Editing a minibinder against a Sulfitobacter phasin

The target was a phasin protein from Sulfitobacter, possibly a single domain of it. The site lay across helices that mix methionines and aromatic residues with polar and charged side chains.

Target sequence: MSTTEKPTDLAPSMVKLMKSMQGNGLHAPSISGADWMEAMIEMGNEMLNFTADRIKEDVDTQQKLLKAKEITDVQKIQTAFFQKAMDDYAAEYARLLDIGKSLMDKPQAHTVPV

Starting binder, 67 residues: MEFKLFRIIDEAGIDFFKELFKNPDKAEESAKKLRKTVKEAIKDDDVSDEALRMVEEFLDSIEEIVR

Computed backbone of the complex, before any changes:
């Protein structure tokens, strides 16, 4: 009963994954320091890209609102902004989760033993 | 219609992810702060019912992450 098709036990929330990484990675000998550092750099890079993408969307939305003539135009712009934001946040959550899971799957890494 | 509402929501969401990354032990406090900040920003704006629904779905998703 190794990893199953139900990953909820492994990462029922991002919080538990992040706590596992901090508690075991930097301070625990079971995860390579180099592998931990690479994962943290990759997550930091992802967060920077995400921030840049969201700022671009904010600016693009501002430009559309300056051109809007009717309240229905404003409503369309609002809806597109929020839809894109929800999509972007879901994708960012998934990418960060994948990075954390890849660290925990490395041969020298240990999940916290029971 | 105010551009700053969108900026406030995005800044709060980005800050939540940054705080989660730095201090996961405080994730529930960060999620509460996010909801408070967003609700206060909405209170002073004319936000459509559709946008309010989307914002509530977003806040609910964030609370799912911290559970």

All structures and effects on binding were computational predictions, not measurements. Every edit was made to the binder, and each variant was built on the running best and compared with it.

The first variant combined V55I and I65L in the binder's third helix, where Val55 touched target Phe82, and Leu65 replaced an isoleucine that met target Tyr93 and made a backbone hydrogen bond with target Ser13. It scored above the start and became the running best. Both aromatic contacts survived, while the hydrogen bond went. Better hydrophobic fit is plausible, though neither edit was tested alone.

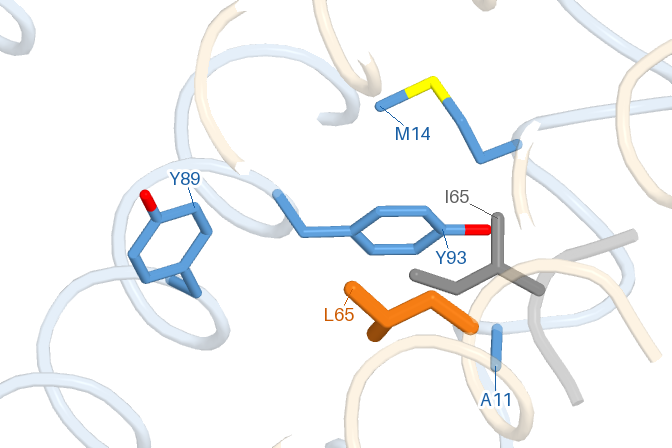
I65L near target Met14, Tyr89 and Tyr93, with the old side chain gray, the new one orange and target residues blue. Only one of the repeated predictions is pictured each time, with dashes for its possible hydrogen bonds; the text counts only contacts that most of the models share.

D25E lengthened a loop aspartate that formed a salt bridge with target Lys19. It scored about level with the running best and was not kept. The glutamate only grazed Lys19, suggesting that this bridge contributed little.

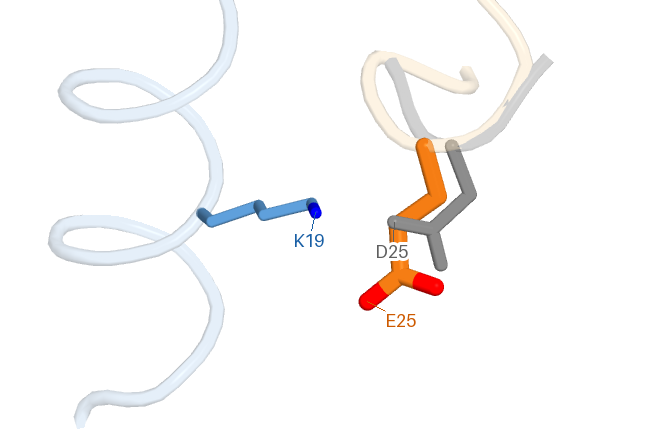
D25E beside target Lys19.

M54I, in the third helix, replaced a methionine lying against target Thr79 and Phe82. The result was essentially a tie, so methionine stayed. Isoleucine reached the same partners, and apparently either hydrophobic shape sufficed.

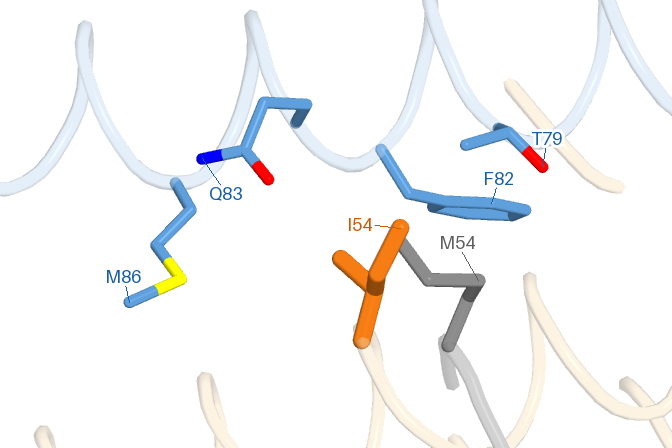
M54I with target Thr79, Phe82, Gln83 and Met86.

D10P and L20I came together in the first helix. Binder Asp10 sat near target Asp58, forming a salt bridge with Arg54 and a hydrogen bond with Tyr89; binder Leu20 touched target Met14 and Val15. This variant scored far below the running best and was dropped. It could not be placed reliably on the target. Proline removes the charge and tends to disrupt helices, making it the likelier cause.

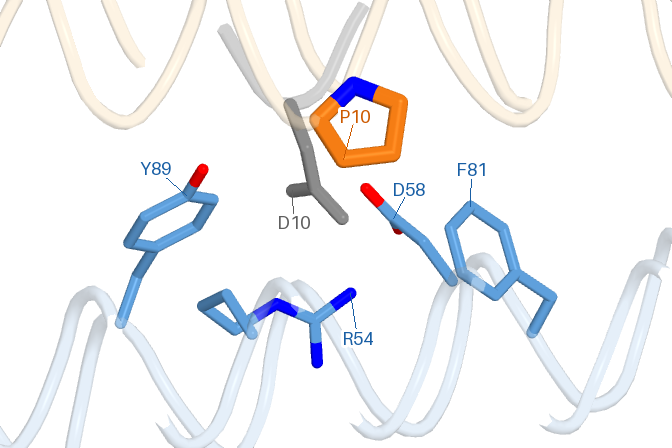
D10P with target Arg54, Asp58 and Tyr89.

F21V shrank a first-helix residue that touched target Met18, Met43 and Met47 and made a backbone hydrogen bond with target Gln22. Scoring far above the running best, it was carried forward. Valine settled among target Met40, Met43 and Met47, while binder Leu20 gained target Tyr93 and binder Leu65 gained target Ala90. A compact side chain probably suited the methionine cluster and let the binder seat better.

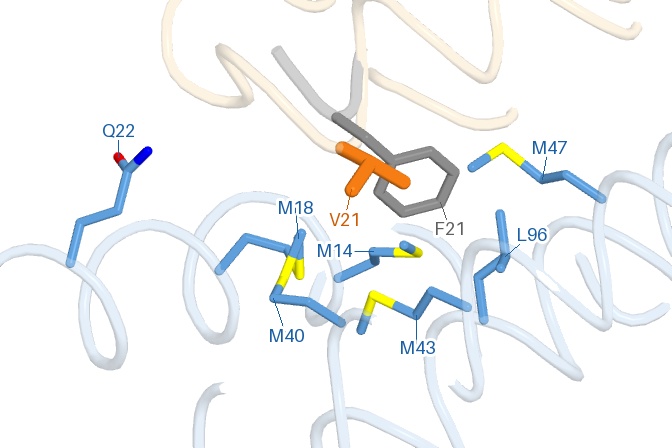
F21V with target Met18, Met40, Met43 and Met47.

D10N neutralized the aspartate that bonded with target Arg54 and Tyr89. It scored far below the running best and was discarded. No dependable binding arrangement emerged. Asparagine has nearly the same shape as aspartate, so the negative charge probably mattered, despite the like charge of target Asp58 nearby.

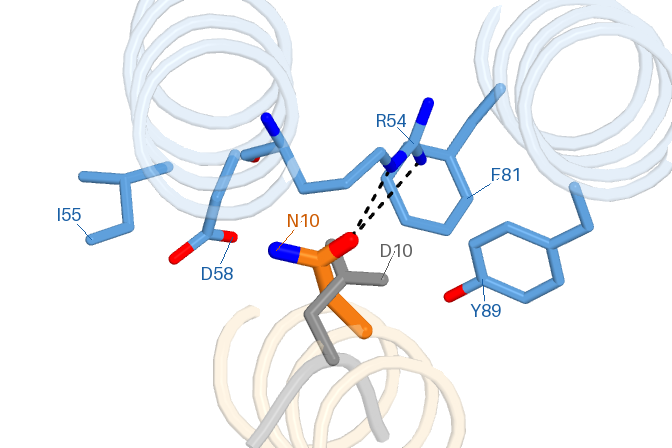
D10N near target Arg54, Asp58 and Tyr89.

F3K exchanged a first-helix ring resting on target Asp58 and Gln62 for lysine. The variant scored far below the running best, which stood. Lysine touched target Leu66 and made a backbone hydrogen bond with target Gln62, but binder Met1 lost target Phe82 and binder Met54 lost target Thr79. A flexible, charged chain may have braced this end less well than a ring.

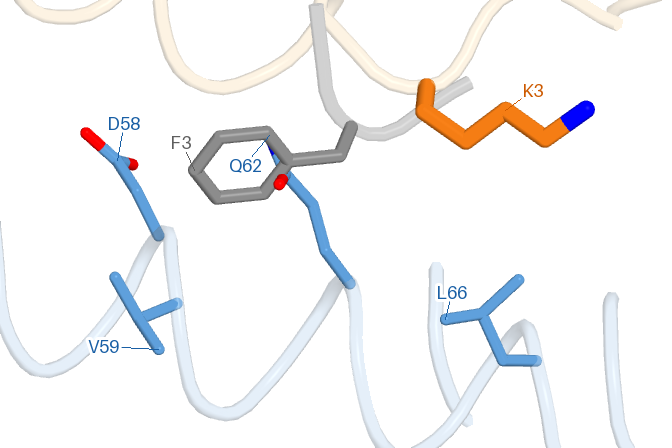
F3K with target Asp58, Gln62 and Leu66.

E2L changed a loop residue with no consistent partner, and the accompanying F6N replaced a first-helix ring among target Thr61, Leu65, Phe81 and Phe82. Together they scored far below the running best and were rejected. The leucine reached target Leu65 and Gln78, but the asparagine kept only Phe81. Losing the ring from this largely hydrophobic pocket likely outweighed the gain.

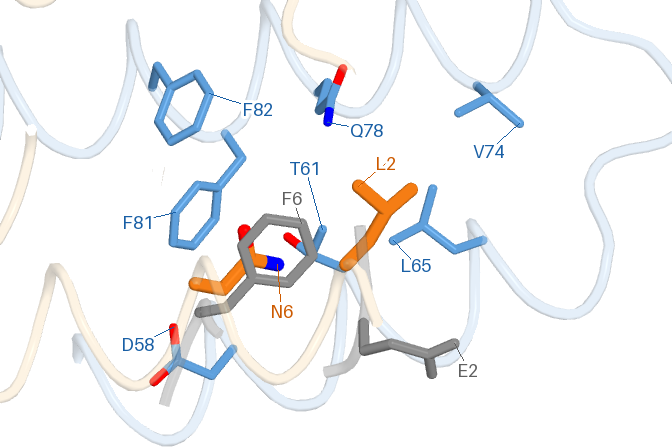
F6N and E2L with target Thr61, Leu65, Gln78, Phe81 and Phe82.

E2I, at the same loop position, was paired with F17N, removing a first-helix ring that touched target Phe50, Tyr89, Glu92, Tyr93 and Leu96. This scored below the running best and was set aside. Isoleucine met target Leu65 and Gln78, while asparagine retained only Tyr93, adding a hydrogen bond to it. That bond probably could not replace broad nonpolar contact.

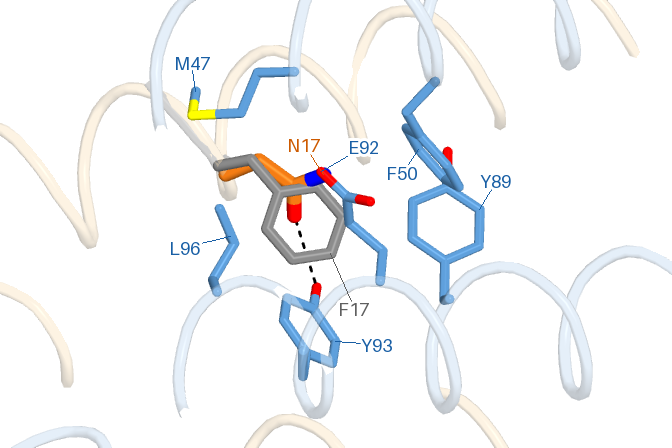
F17N with target Phe50, Tyr89, Tyr93 and Leu96.

F6L and F58M removed rings from the first and third helices. Binder Phe6 had occupied its pocket, and binder Phe58 had covered target Ala85, Met86 and Tyr89. The pair scored far below the running best, so both rings stayed. Leucine missed target Thr61 and Leu65, and methionine missed Ala85. Hydrophobicity alone seemed insufficient in at least one of these places.

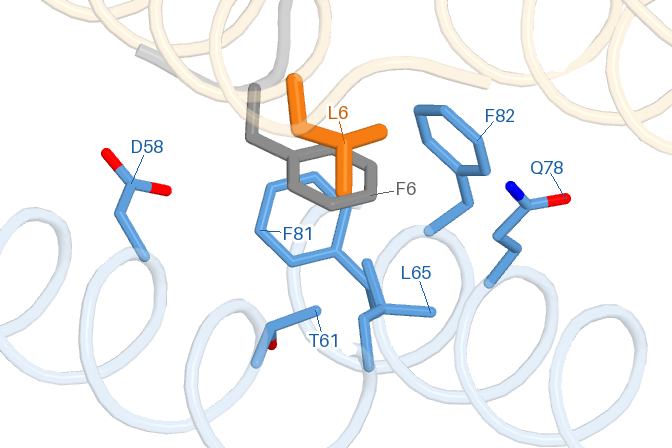
F6L with target Thr61, Leu65, Phe81 and Phe82.

R7F, in the first helix, and E57M, in the third, replaced charged residues that merely brushed target Asp58 and Met86, respectively. The variant scored above the running best and took its place. Phenylalanine lay against target Asp58 and Val59, methionine against Met86, and binder Pro24 and Asp25 reached target Lys16. The pair probably helped by burying more nonpolar surface.

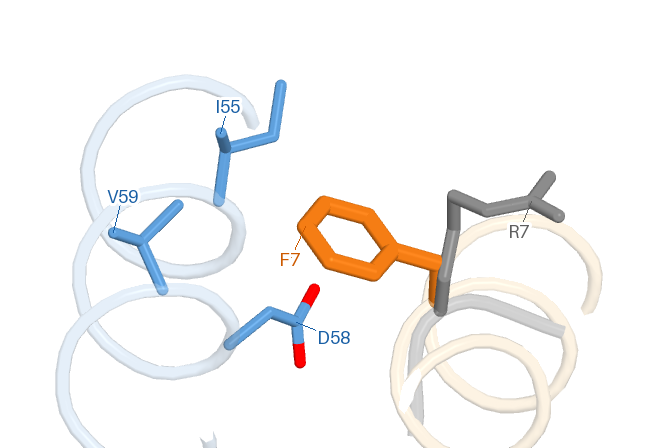
R7F with target Ile55, Asp58 and Val59.

F7R and M57K then put positive charges where those nonpolar residues met target Asp58, Val59 and Met86. They scored below the running best and were not adopted. Arginine touched Asp58 without a salt bridge and lost Val59, while lysine still met Met86. This again suggested a nonpolar preference, without showing which position mattered more.

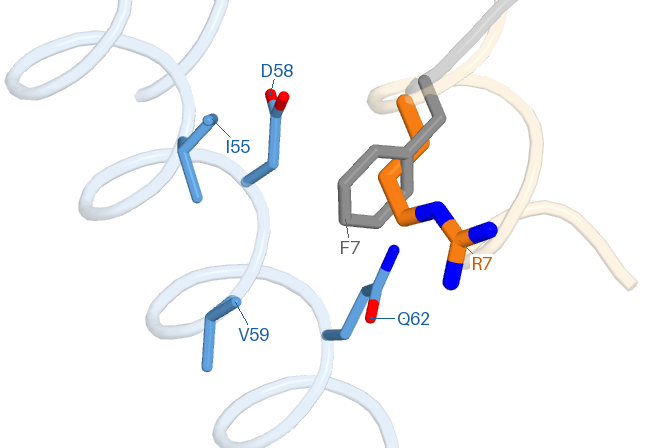
F7R with target Asp58, Val59 and Gln62.

P24N altered a loop proline nestled against target Ser13, Lys16 and Leu17. It scored far below the running best, and proline was retained. Asparagine found no lasting partner, the binder shifted, and its Met57 lost target Met86. Proline's rigidity may have held the loop in a shape that supported distant contacts.

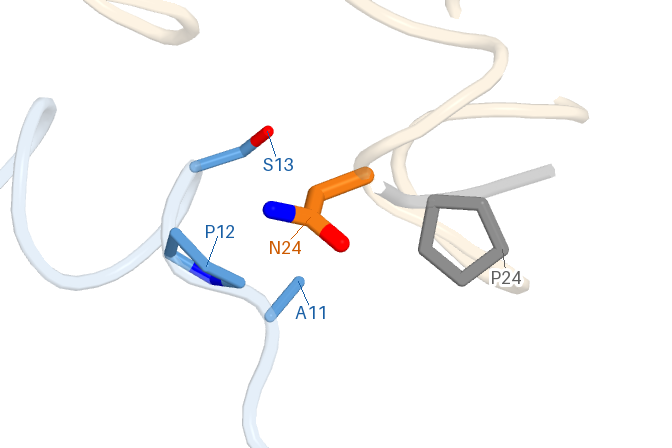
P24N near target Ala11, Pro12 and Ser13, with the old binder overlaid on the new pose.

F6D put an acid in place of the ring contacting target Thr61, Leu65 and Phe81. This scored far below the running best and went no further. The binder's placement became uncertain. Burying a charge is costly, and together with the asparagine and leucine variants this suggested that the pocket needed a large nonpolar ring.

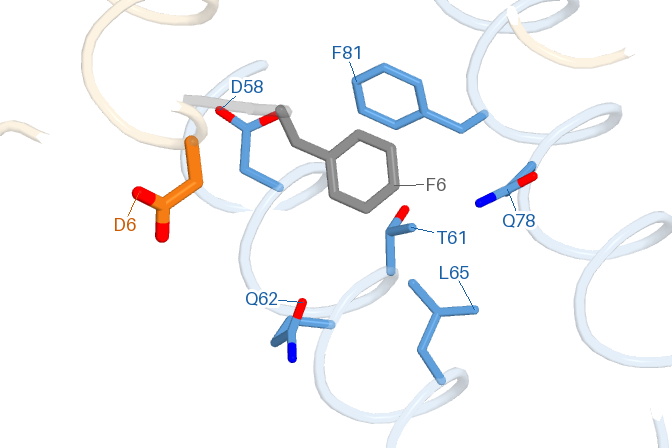
F6D near target Thr61, Leu65 and Phe81, with the variant overlaid on the earlier design's pose.

F7Y added a hydroxyl to the ring on target Asp58 and Val59, while L65F enlarged the leucine on target Ala90 and Tyr93. The variant scored below the running best, and neither edit was kept. Tyrosine lost Val59, phenylalanine added target Tyr89, and the binder's loop left target Lys16. Either the added polarity or the added bulk could have disturbed the fit.

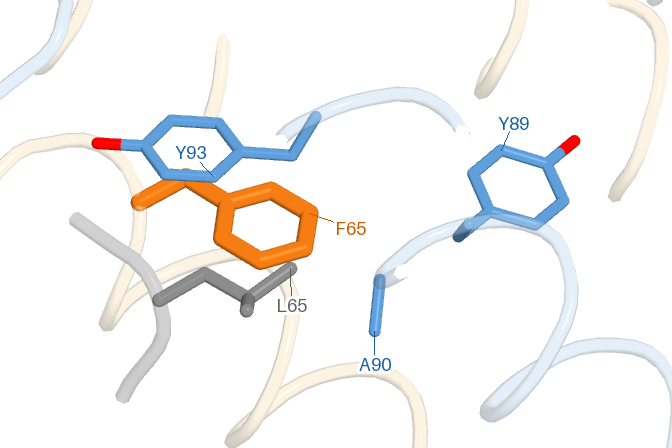
L65F with target Tyr89, Ala90 and Tyr93.

F17Y and K18P changed first-helix neighbors: the ring among target Phe50, Tyr89, Glu92, Tyr93 and Leu96, and a lysine just reaching target Met47. They scored below the running best and were dropped. Both new residues touched Met47, and tyrosine kept the ring's partners while hydrogen bonding to the Tyr89 backbone. These gains do not explain the result. Helix strain from proline might, as might lost binder contacts with target Phe50 and Phe82 elsewhere.

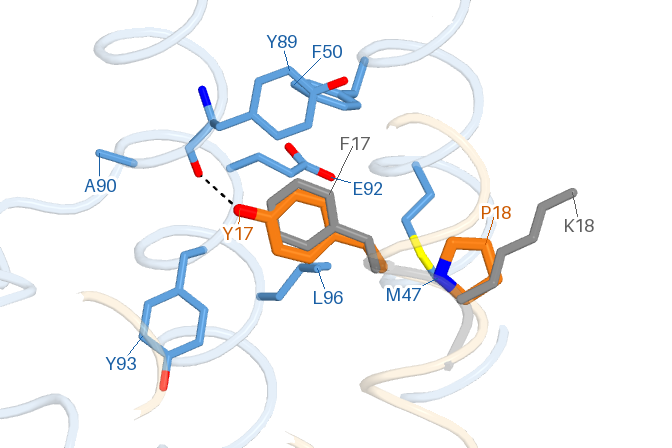
F17Y and K18P with target Met47, Phe50, Tyr89 and Tyr93.

The overall best carried R7F, F21V, V55I, E57M and I65L. It scored far above the start, with a confidently predicted interface.

Final sequence: MEFKLFFIIDEAGIDFFKELVKNPDKAEESAKKLRKTVKEAIKDDDVSDEALRMIEMFLDSIEELVR

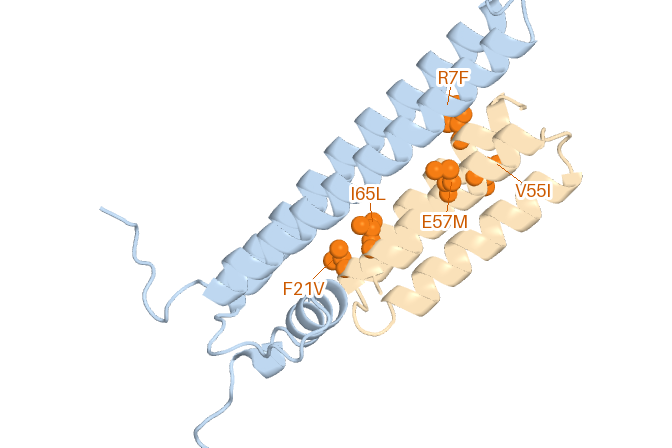
The final complex, with the target pale blue, the binder pale orange and side chains that differ from the start as orange spheres.

The predictions favored a broad hydrophobic face around a precisely placed charge, binder Asp10, paired with target Arg54 and Tyr89. On the binder's first helix, they favored phenylalanine at positions 3 and 6, probably also at 17, and compact valine at 21 against the target's methionines, followed by proline at loop position 24. Paired edits supported binder Phe7 with Met57, and Ile55 with Leu65. Binder Phe58 lay along the target helix from Phe82 to Tyr89 but was never tested alone, while binder positions 25 and 54 tolerated conservative swaps. The predictions argued against neutralizing binder Asp10, trading interface rings for small or polar side chains, removing the loop proline and, less certainly, putting proline into the first helix.